Q: The target is a Roadblock/LAMTOR2 domain-containing protein from Chloroflexota: MPLPLDKLMHDLATYLRTPLDVVHDVYTLTVPLPGARFQVVSATIRPDHEGHQLIDFVSGVGQVYRGLDPWYLLAMNDKTMFCRVAVVRQMIFVVASQLLDTAQPQEVLIMLREVATTADRLEEQLFARDEN

The starting binder is an antibody Fv: VH: DVQLQESGPSLVKPSQTLSLTCSVTGDSVSKNGFSWIRKFPGNRLEYMGFVDHNGDTFYNPSLKSRISITRDTSKNQYYLDLNSVTTEDTATYYCANSGLKYWGQGTLVTVSA VL: DIVLTQSPATLSVTPGNSVSLSCRASQSIDDYLHWYQQKSHESPRLLIKYADSLMSGIPSRFSGSGSGTDFTLSINSVETEDFGMYFCQQSDTDPFTFGGGTKLEIK

The two are predicted to dock like this:
């Protein structure tokens, strides 16, 4: 039996010892990172056209600005294993997707940490701030 | 701009507790994590630990039984307590932000009888 | 703890020449390796983050490279202001650790 998203997200939040916030079917948690850093990641569900449920993990980085090098963002995508950097409506995001039906909690945790780590790094490198 | 400033005694006797304060401006100890680092004679740097945005701490295992890091969000300060010091704890102590980009100027603490 | 081994311990150079400083990690840290300069009586100054990203205000003669376990800081055409200690630091795993340092001195 696949895990419901609600149970998966609550189990992840418990493991990470971080609060889980649920608003309008969006699951949001704060992922702790080494050295007292952290990053907010949100999860939602979307179906594909065959009815399979996909988990989308998303973390925001910042707004596109004049002089941002898009080749730098593309180069980041060569370094990541599960997530990708995307620009949507002038906002930079780090995103990852996985089928809910086959999701293994340990693999989801690795993916979630990569989304958080990549977004935190990009925020620091592109915006010169330690905001999380 | 973020600024960090260490304060506290420069001389501590063995077996006492070393207590230091870091005053933070341009950032908030309630919103971000902050660290203590020390540099021994001979240029060896040691990461001591942090307090995060929730007030939770991590301590270097080498110091775990002796170290305590706390904060006061109303004063925007965080603190280092190192118990049962010996002459081996003589070092320059730095406070720094979580990314180790902003450092205080450092304070030399000598442990001597 | 992740051990960072810096070599050489001391590097003597005539201004105008180029140098490379090595940092090796005891396990893979991907590119979570950072370089600091520390001159006498000063706090550490961050030069390079994430192996190769030069910090704002740092001269372009500084560059970094490497991934995994082997990292290099390069200084092209050393200037007299560059002499001092250089440390690598990893942020892959708690606790953060530093290398033992390389002293860059005038030949």
């Amino acid at each position: 039996m696949p895990l419901p998203l609600d149970k998966l997200m609550h189990d992840l939040a418990t493991y990470l010892r971080t609060p889980l916030d649920v608003v309008h079917d969006v699951y949001t948690l704060t992922v702790p990172l080494p050295g007292a850093r952290f990053q907010v990641v949100s999860a939602t569900i979307r179906p594909d056209h065959e009815g399979h449920q996909l988990i989308d993990f998303v973390s925001g980085v910042g707004q596109v600005y004049r002089g941002l090098d898009p080749w730098y963002l593309l180069a980041m995508n060569d370094k990541t294993m599960f997530c990708r950097v995307a620009v949507v409506r002038q906002m930079i995001f780090v995103v990852a997707s996985q089928l809910l039906d086959t999701a293994q909690p340990q693999e989801v945790l690795i993916m979630l940490r990569e989304v958080a780590t990549t977004a935190d790094r990009l925020e620091e490198q592109l915006f010169a701030r330690d905001e999380n | 701009d973020v600024q960090l400033q260490e304060s506290g005694p420069s001389l501590v006797k063995p077996s006492q507790t070393l207590s230091l304060t870091c005053s933070v401006t341009g950032d908030s100890v309630s919103k971000n994590g902050f660290s203590w680092i020390r540099k021994f004679p001979g240029n060896r740097l040691e990461y001591m630990g942090f307090v995060d945005h929730n007030g939770d701490t991590f301590y270097n295992p080498s110091l775990k039984s002796r170290i305590s890091i706390t904060r006061d969000t109303s004063k925007n300060q965080y603190y280092l307590d190192l118990n049962s010091v010996t002459t081996e704890d003589t070092a320059t102590y730095y406070c720094a932000n979580s990314g180790l980009k902003y450092w205080g100027q450092g304070t030399l603490v000598t442990v001597s009888a | 703890d992740i051990v960072l081994t810096q070599s050489p311990a001391t590097l003597s150079v005539t201004p105008g020449n180029s140098v490379s400083l090595s940092c090796r990690a005891s396990q893979s840290i991907d590119d979570y390796l950072h370089w600091y300069q520390q001159k006498s009586h000063e706090s550490p100054r961050l030069l390079i983050k994430y192996a190769d990203s030069l910090m704002s205000g740092i001269p372009s003669r500084f560059s970094g490279s490497g991934s995994g376990t082997d990292f290099t800081l390069s200084i092209n055409s050393v200037e007299t202001e560059d002499f001092g200690m250089y440390f690598c630091q990893q942020s892959d795993t708690d606790p953060f650790t530093f290398g033992g340092g390389t002293k860059l001195e005038i030949k």

Where do they meet?

A: At a target loop and strand running from P34 to F38, and a helical surface bearing K79, T117, R121, E124 and Q125. Target residues have no prefix; H: and L: mark the binder's heavy and light chains, each numbered sequentially. All structures and outcomes here come from computation, not measurement. Each step is compared with the parent, the best design so far.

Q: Step 1 is H:G99T + L:D31N + L:Y50F. H:G99 grazes R37 and E124, L:D31 forms salt bridges with K79 and R121, and L:Y50 rests against R121 and Q125 while hydrogen-bonding to E124. Any binding benefit?

A: None. It's a large predicted liability, with no reliable bound structure. Losing the aspartate's charge or the tyrosine's hydroxyl could be responsible, but the three effects can't be separated.

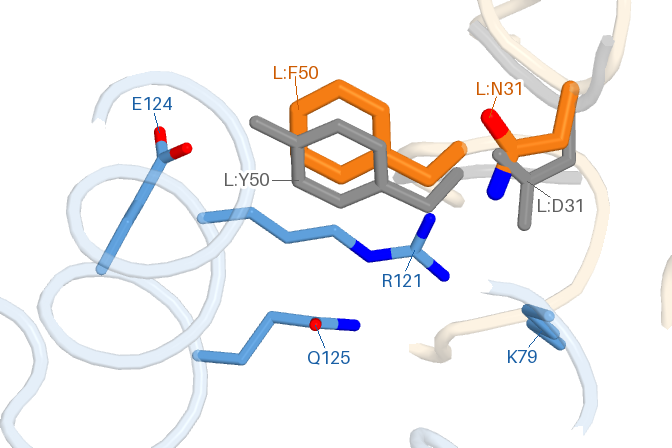
L:Y50F and L:D31N overlaid on the parent's pose near K79, R121, E124 and Q125, with old side chains gray, new ones orange and target residues blue. Only one of the repeated predictions is pictured each time, with dashes for its possible hydrogen bonds; a bond that most other predictions lack is treated as absent in the text.

Q: Step 2 is H:F50L + L:F96I. The heavy-chain ring covers G35 and A36, the light-chain ring P34 and G35. Is this variant predicted to be the better binder?

A: No, predicted far worse, and its placement is uncertain. Shrinking both side chains at once may leave the target loop poorly supported.

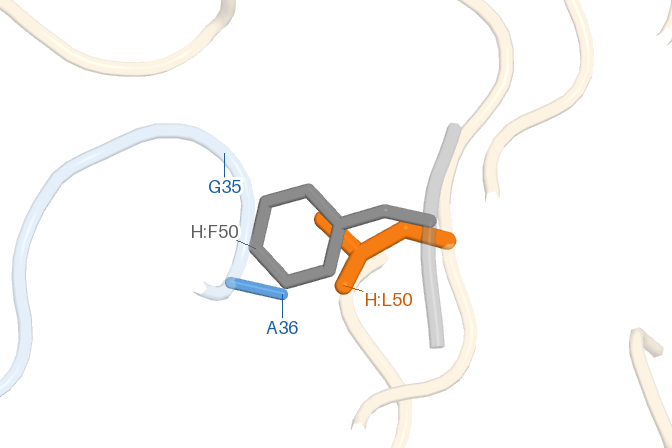
H:F50L beside G35 and A36.

Q: Step 3, L:Y50L, replaces only the CDR-L2 tyrosine that meets R121, E124 and Q125. Is the binder worse than the parent afterward?

A: Yes, it's expected to bind far worse, and no dependable pose emerges. Leucine has neither the flat ring nor the hydroxyl, so one or both probably matter.

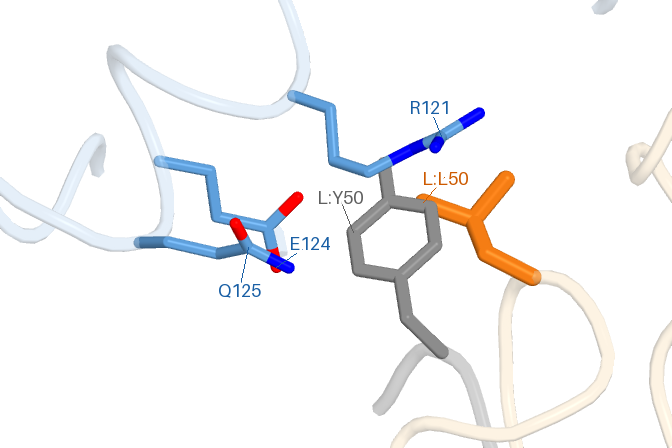
L:Y50L with R121, E124 and Q125.

Q: Step 4 is H:D52E + L:D94A. H:D52 touches A36; L:D94 lies against P34 and hydrogen-bonds to the G35 backbone. Is binding worse or better?

A: Much worse in the prediction, with the complex unresolved. Alanine can't make that side-chain hydrogen bond, a plausible cause, though neither substitution is isolated.

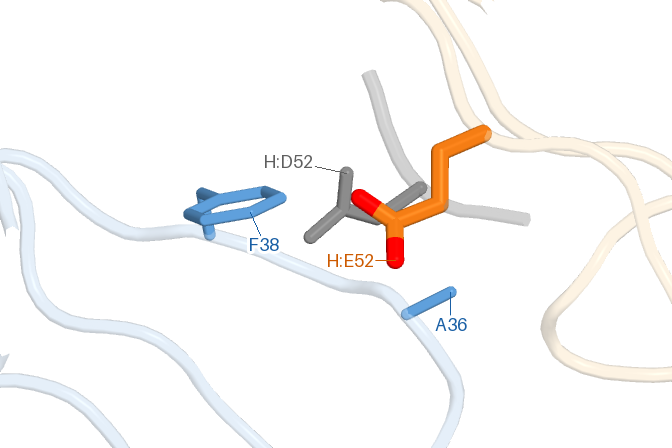
H:D52E near A36 and F38.

Q: Step 5, H:F50I + H:V51T, changes the CDR-H2 ring over G35 and A36 and a neighbor that only brushes A36. Does binding benefit?

A: No, the modelled cost is large and the pose doubtful. Branched isoleucine may fit these small residues less well than a flat ring, though the threonine could contribute.

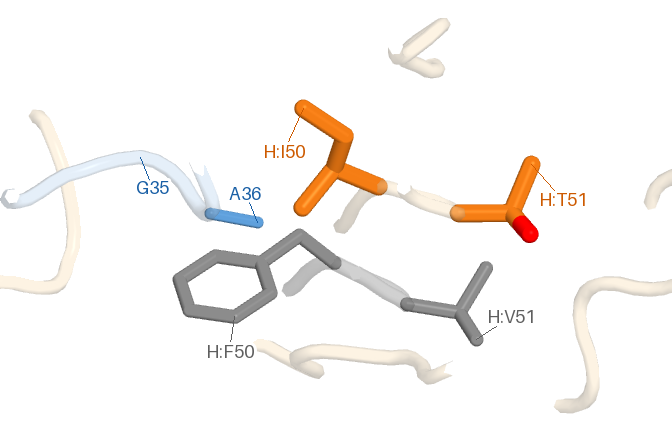
H:F50I and H:V51T beside G35 and A36.

Q: Step 6 is H:F50M + L:D31N + L:Y50L, altering that same ring, the salt bridges to K79 and R121, and the tyrosine bonded to E124. Is this predicted to bind better?

A: No, far worse, with no trustworthy contacts to inspect. L:Y50L is already damaging alone and could suffice to explain it.

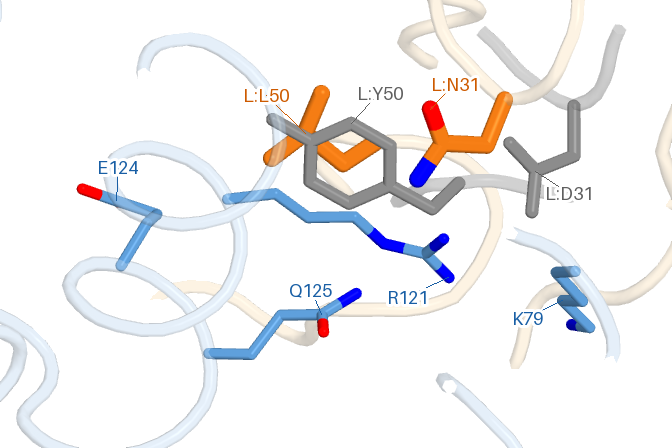
L:Y50L and L:D31N with K79, R121, E124 and Q125.

Q: Step 7 is H:G99N, at the CDR-H3 glycine that scarcely reaches R37 and E124. Does it leave a worse binder than the parent?

A: No, it's predicted to bind better and becomes the parent. H:N99 sits against E124 and hydrogen-bonds to it, while H:S98 gains a hydrogen bond to R37. A neutral amide seems well suited to lie near these opposite charges.

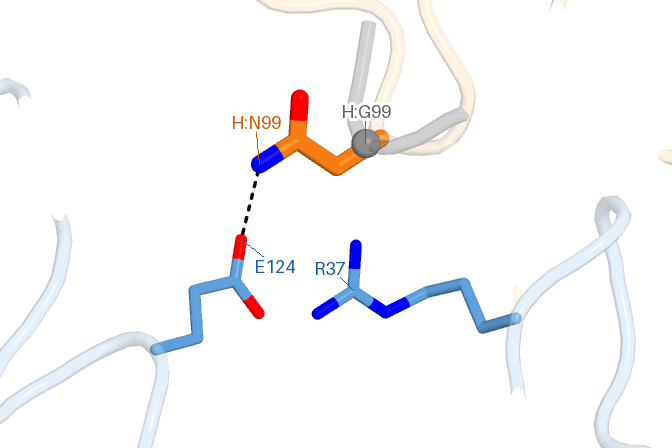
H:G99N with R37 and E124.

Q: Step 8 is H:F50M + H:Y102N. H:F50 covers G35 and A36, while H:Y102 has no lasting target contact. Worse or better?

A: Far worse, as computed, with no settled binding position. Flexible methionine may be a poor stand-in for the ring, though an indirect effect of H:Y102N remains possible.

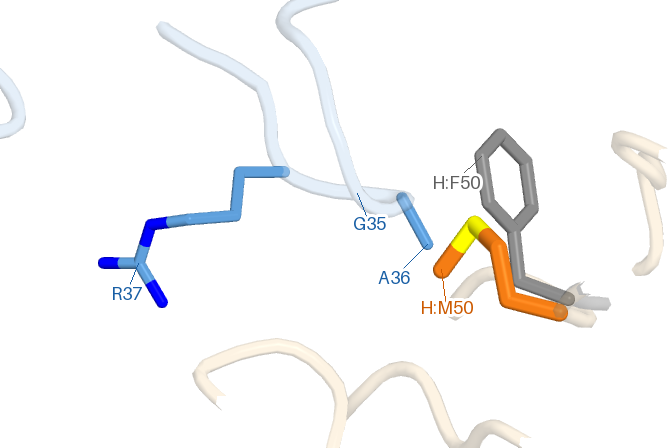
H:F50M overlaid on the parent's pose near G35, A36 and R37.

Q: Step 9, H:F50N + H:H53Y + L:Y50L, changes the rings against G35 and A36, against F38, and against R121 and Q125, respectively. Any benefit?

A: None. It's a severe predicted liability, and the binder can't be placed reliably. With L:Y50L present, this says little about the other two.

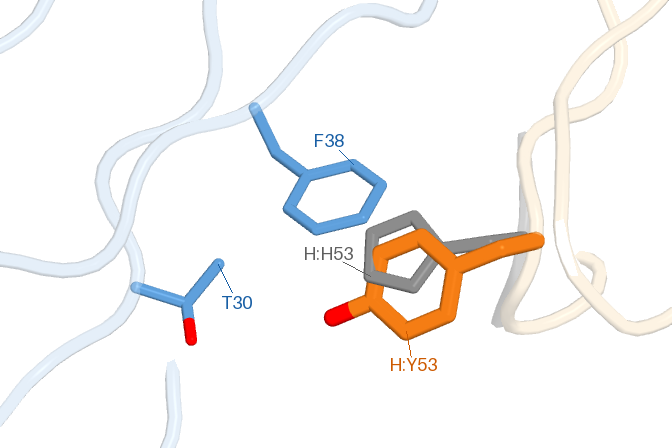
H:H53Y overlaid on the parent's pose near T30 and F38.

Q: Step 10 is H:D52N + L:F96H, at the aspartate touching A36 and the ring against P34 and G35. Is this the better binder in the prediction?

A: No, much worse, without a credible pose. Polar histidine may suit that nonpolar patch poorly, or the lost charge at H:52 may matter.

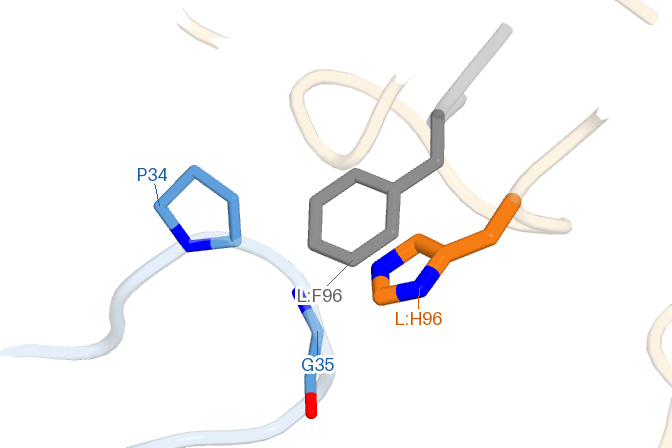
L:F96H beside P34 and G35.

Q: Step 11 is H:N99E + H:Y102K. H:N99 hydrogen-bonds to E124; H:Y102 makes no consistent contact. Is the result worse than the parent?

A: Yes, it's expected to bind worse. H:E99 gains a salt bridge to R37 but puts negative charge against E124, and H:K102 finds no steady partner. Repulsion and the lost hydrogen bond may outweigh the new bridge.

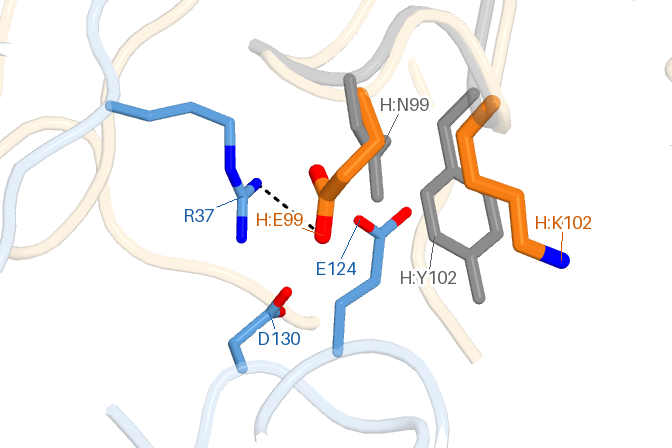
H:N99E and H:Y102K with R37, E124 and D130.

Q: Step 12 is H:K31R + H:H53Y + H:K101H. H:K31 grazes F38, H:H53 leans on it, and H:K101 has no regular contact. Is binding worse or better?

A: Predicted worse. H:Y53 reaches T30 as well as F38, while the other two positions stay peripheral. The contacts don't explain the decline.

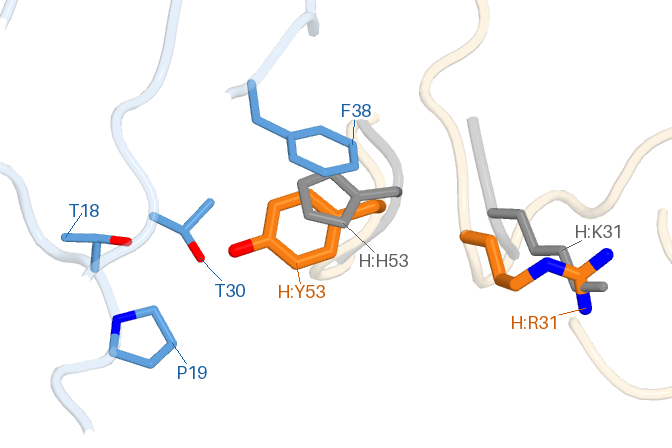
H:H53Y and H:K31R with T18, P19, T30 and F38.

Q: Step 13 is L:S91R, at a CDR-L3 serine just brushing P34. Any gain in binding?

A: None. The computed loss is large, and no convincing complex forms. Arginine may be too bulky beside the loop, or be repelled by R37.

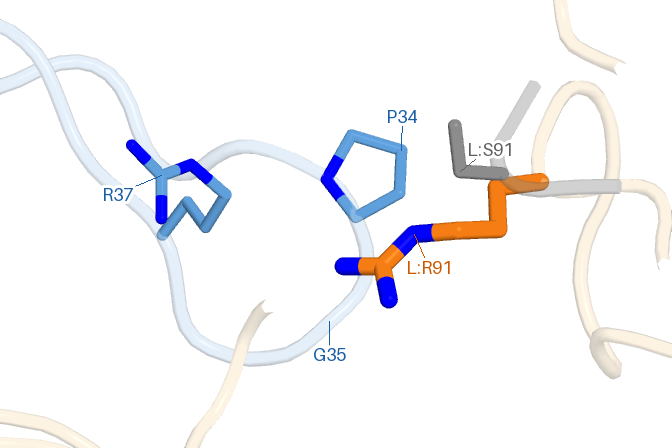
L:S91R overlaid on the parent's pose near P34, G35 and R37.

Q: Step 14 is L:Y32Q + L:D92K. L:Y32 rests on T117, and L:D92 hardly meets P34. Is this variant predicted to bind better?

A: Yes, predicted better, and both substitutions join the parent. L:Q32 only skims T117, and L:K92 stays marginal at P34, so the contacts offer no clear reason.

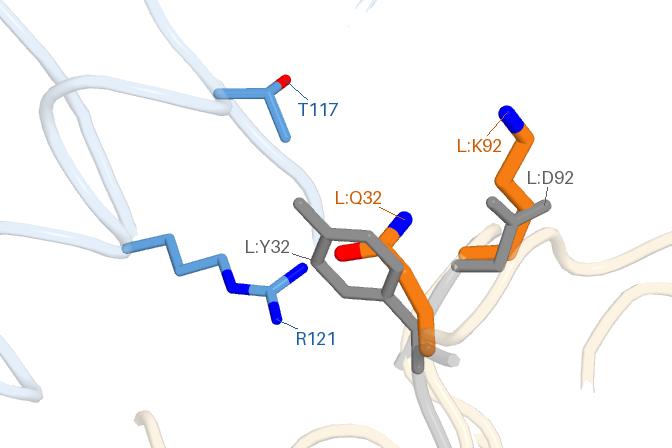
L:Y32Q and L:D92K with T117 and R121.

Q: Step 15 is H:D52E + L:S53E + L:F96L. H:D52 touches A36, L:F96 covers P34 and G35, and L:S53, initially hydrogen-bonded to Q125, only grazes it in this parent. Is the binder worse afterward?

A: No, it's modelled to bind better, and all three are kept. L:E53 forms a salt bridge with R121, hydrogen-bonds to Y72 and Q125, and lies against Y72. L:Y50 adds packing against E124, H:E52 still meets A36, and L:L96 retains G35. The new polar network is a likely contributor, though no variant isolates it.

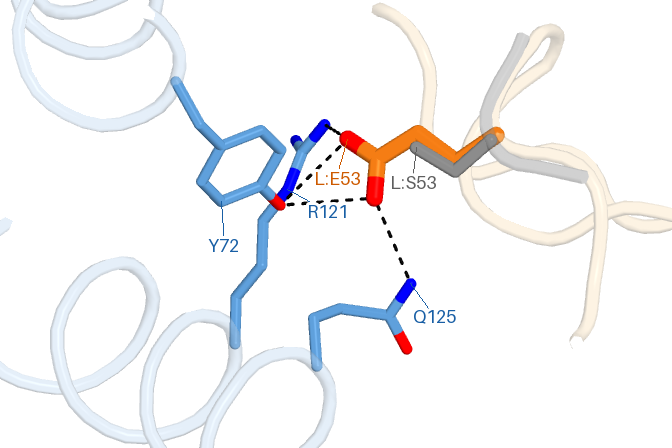
L:S53E with Y72, R121 and Q125.

Q: Which design is best overall?

A: The one carrying H:D52E + H:G99N + L:Y32Q + L:S53E + L:D92K + L:F96L. It's predicted to bind far better than the start, with a confidently modelled interface.

Its sequence is: VH: DVQLQESGPSLVKPSQTLSLTCSVTGDSVSKNGFSWIRKFPGNRLEYMGFVEHNGDTFYNPSLKSRISITRDTSKNQYYLDLNSVTTEDTATYYCANSNLKYWGQGTLVTVSA VL: DIVLTQSPATLSVTPGNSVSLSCRASQSIDDQLHWYQQKSHESPRLLIKYADELMSGIPSRFSGSGSGTDFTLSINSVETEDFGMYFCQQSKTDPLTFGGGTKLEIK

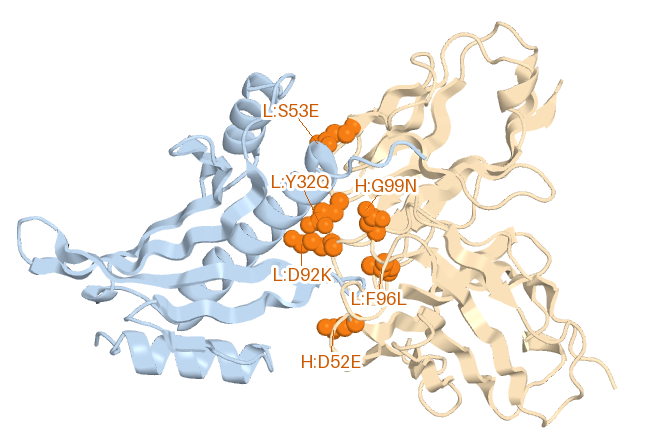
The final complex, with the target pale blue, the binder pale orange and side chains differing from the start as orange spheres.

Q: What does this target want from a binder?

A: On the helical surface, the predictions favor matched polar chemistry: acids at L:31 and L:53 facing the K79 and R121 patch, and L:K49, L:Y50 and H:N99 around E124. Single substitutions give the clearest support to tyrosine at L:50 and asparagine at H:99.

Along P34 to F38, they favor close packing from H:F50, H:H53 and a nonpolar L:96, with hydrogen bonds from L:D94 and H:S98. Every variant replacing H:F50 fares far worse, although each has other substitutions too. Phenylalanine or leucine can serve at L:96, and either acid at H:52, at least in the final combination.

The predictions argue against leucine at L:50 and arginine at L:91 and, less directly, against an acid at H:99 beside E124 or removing the carboxylates of L:D31 and L:D94.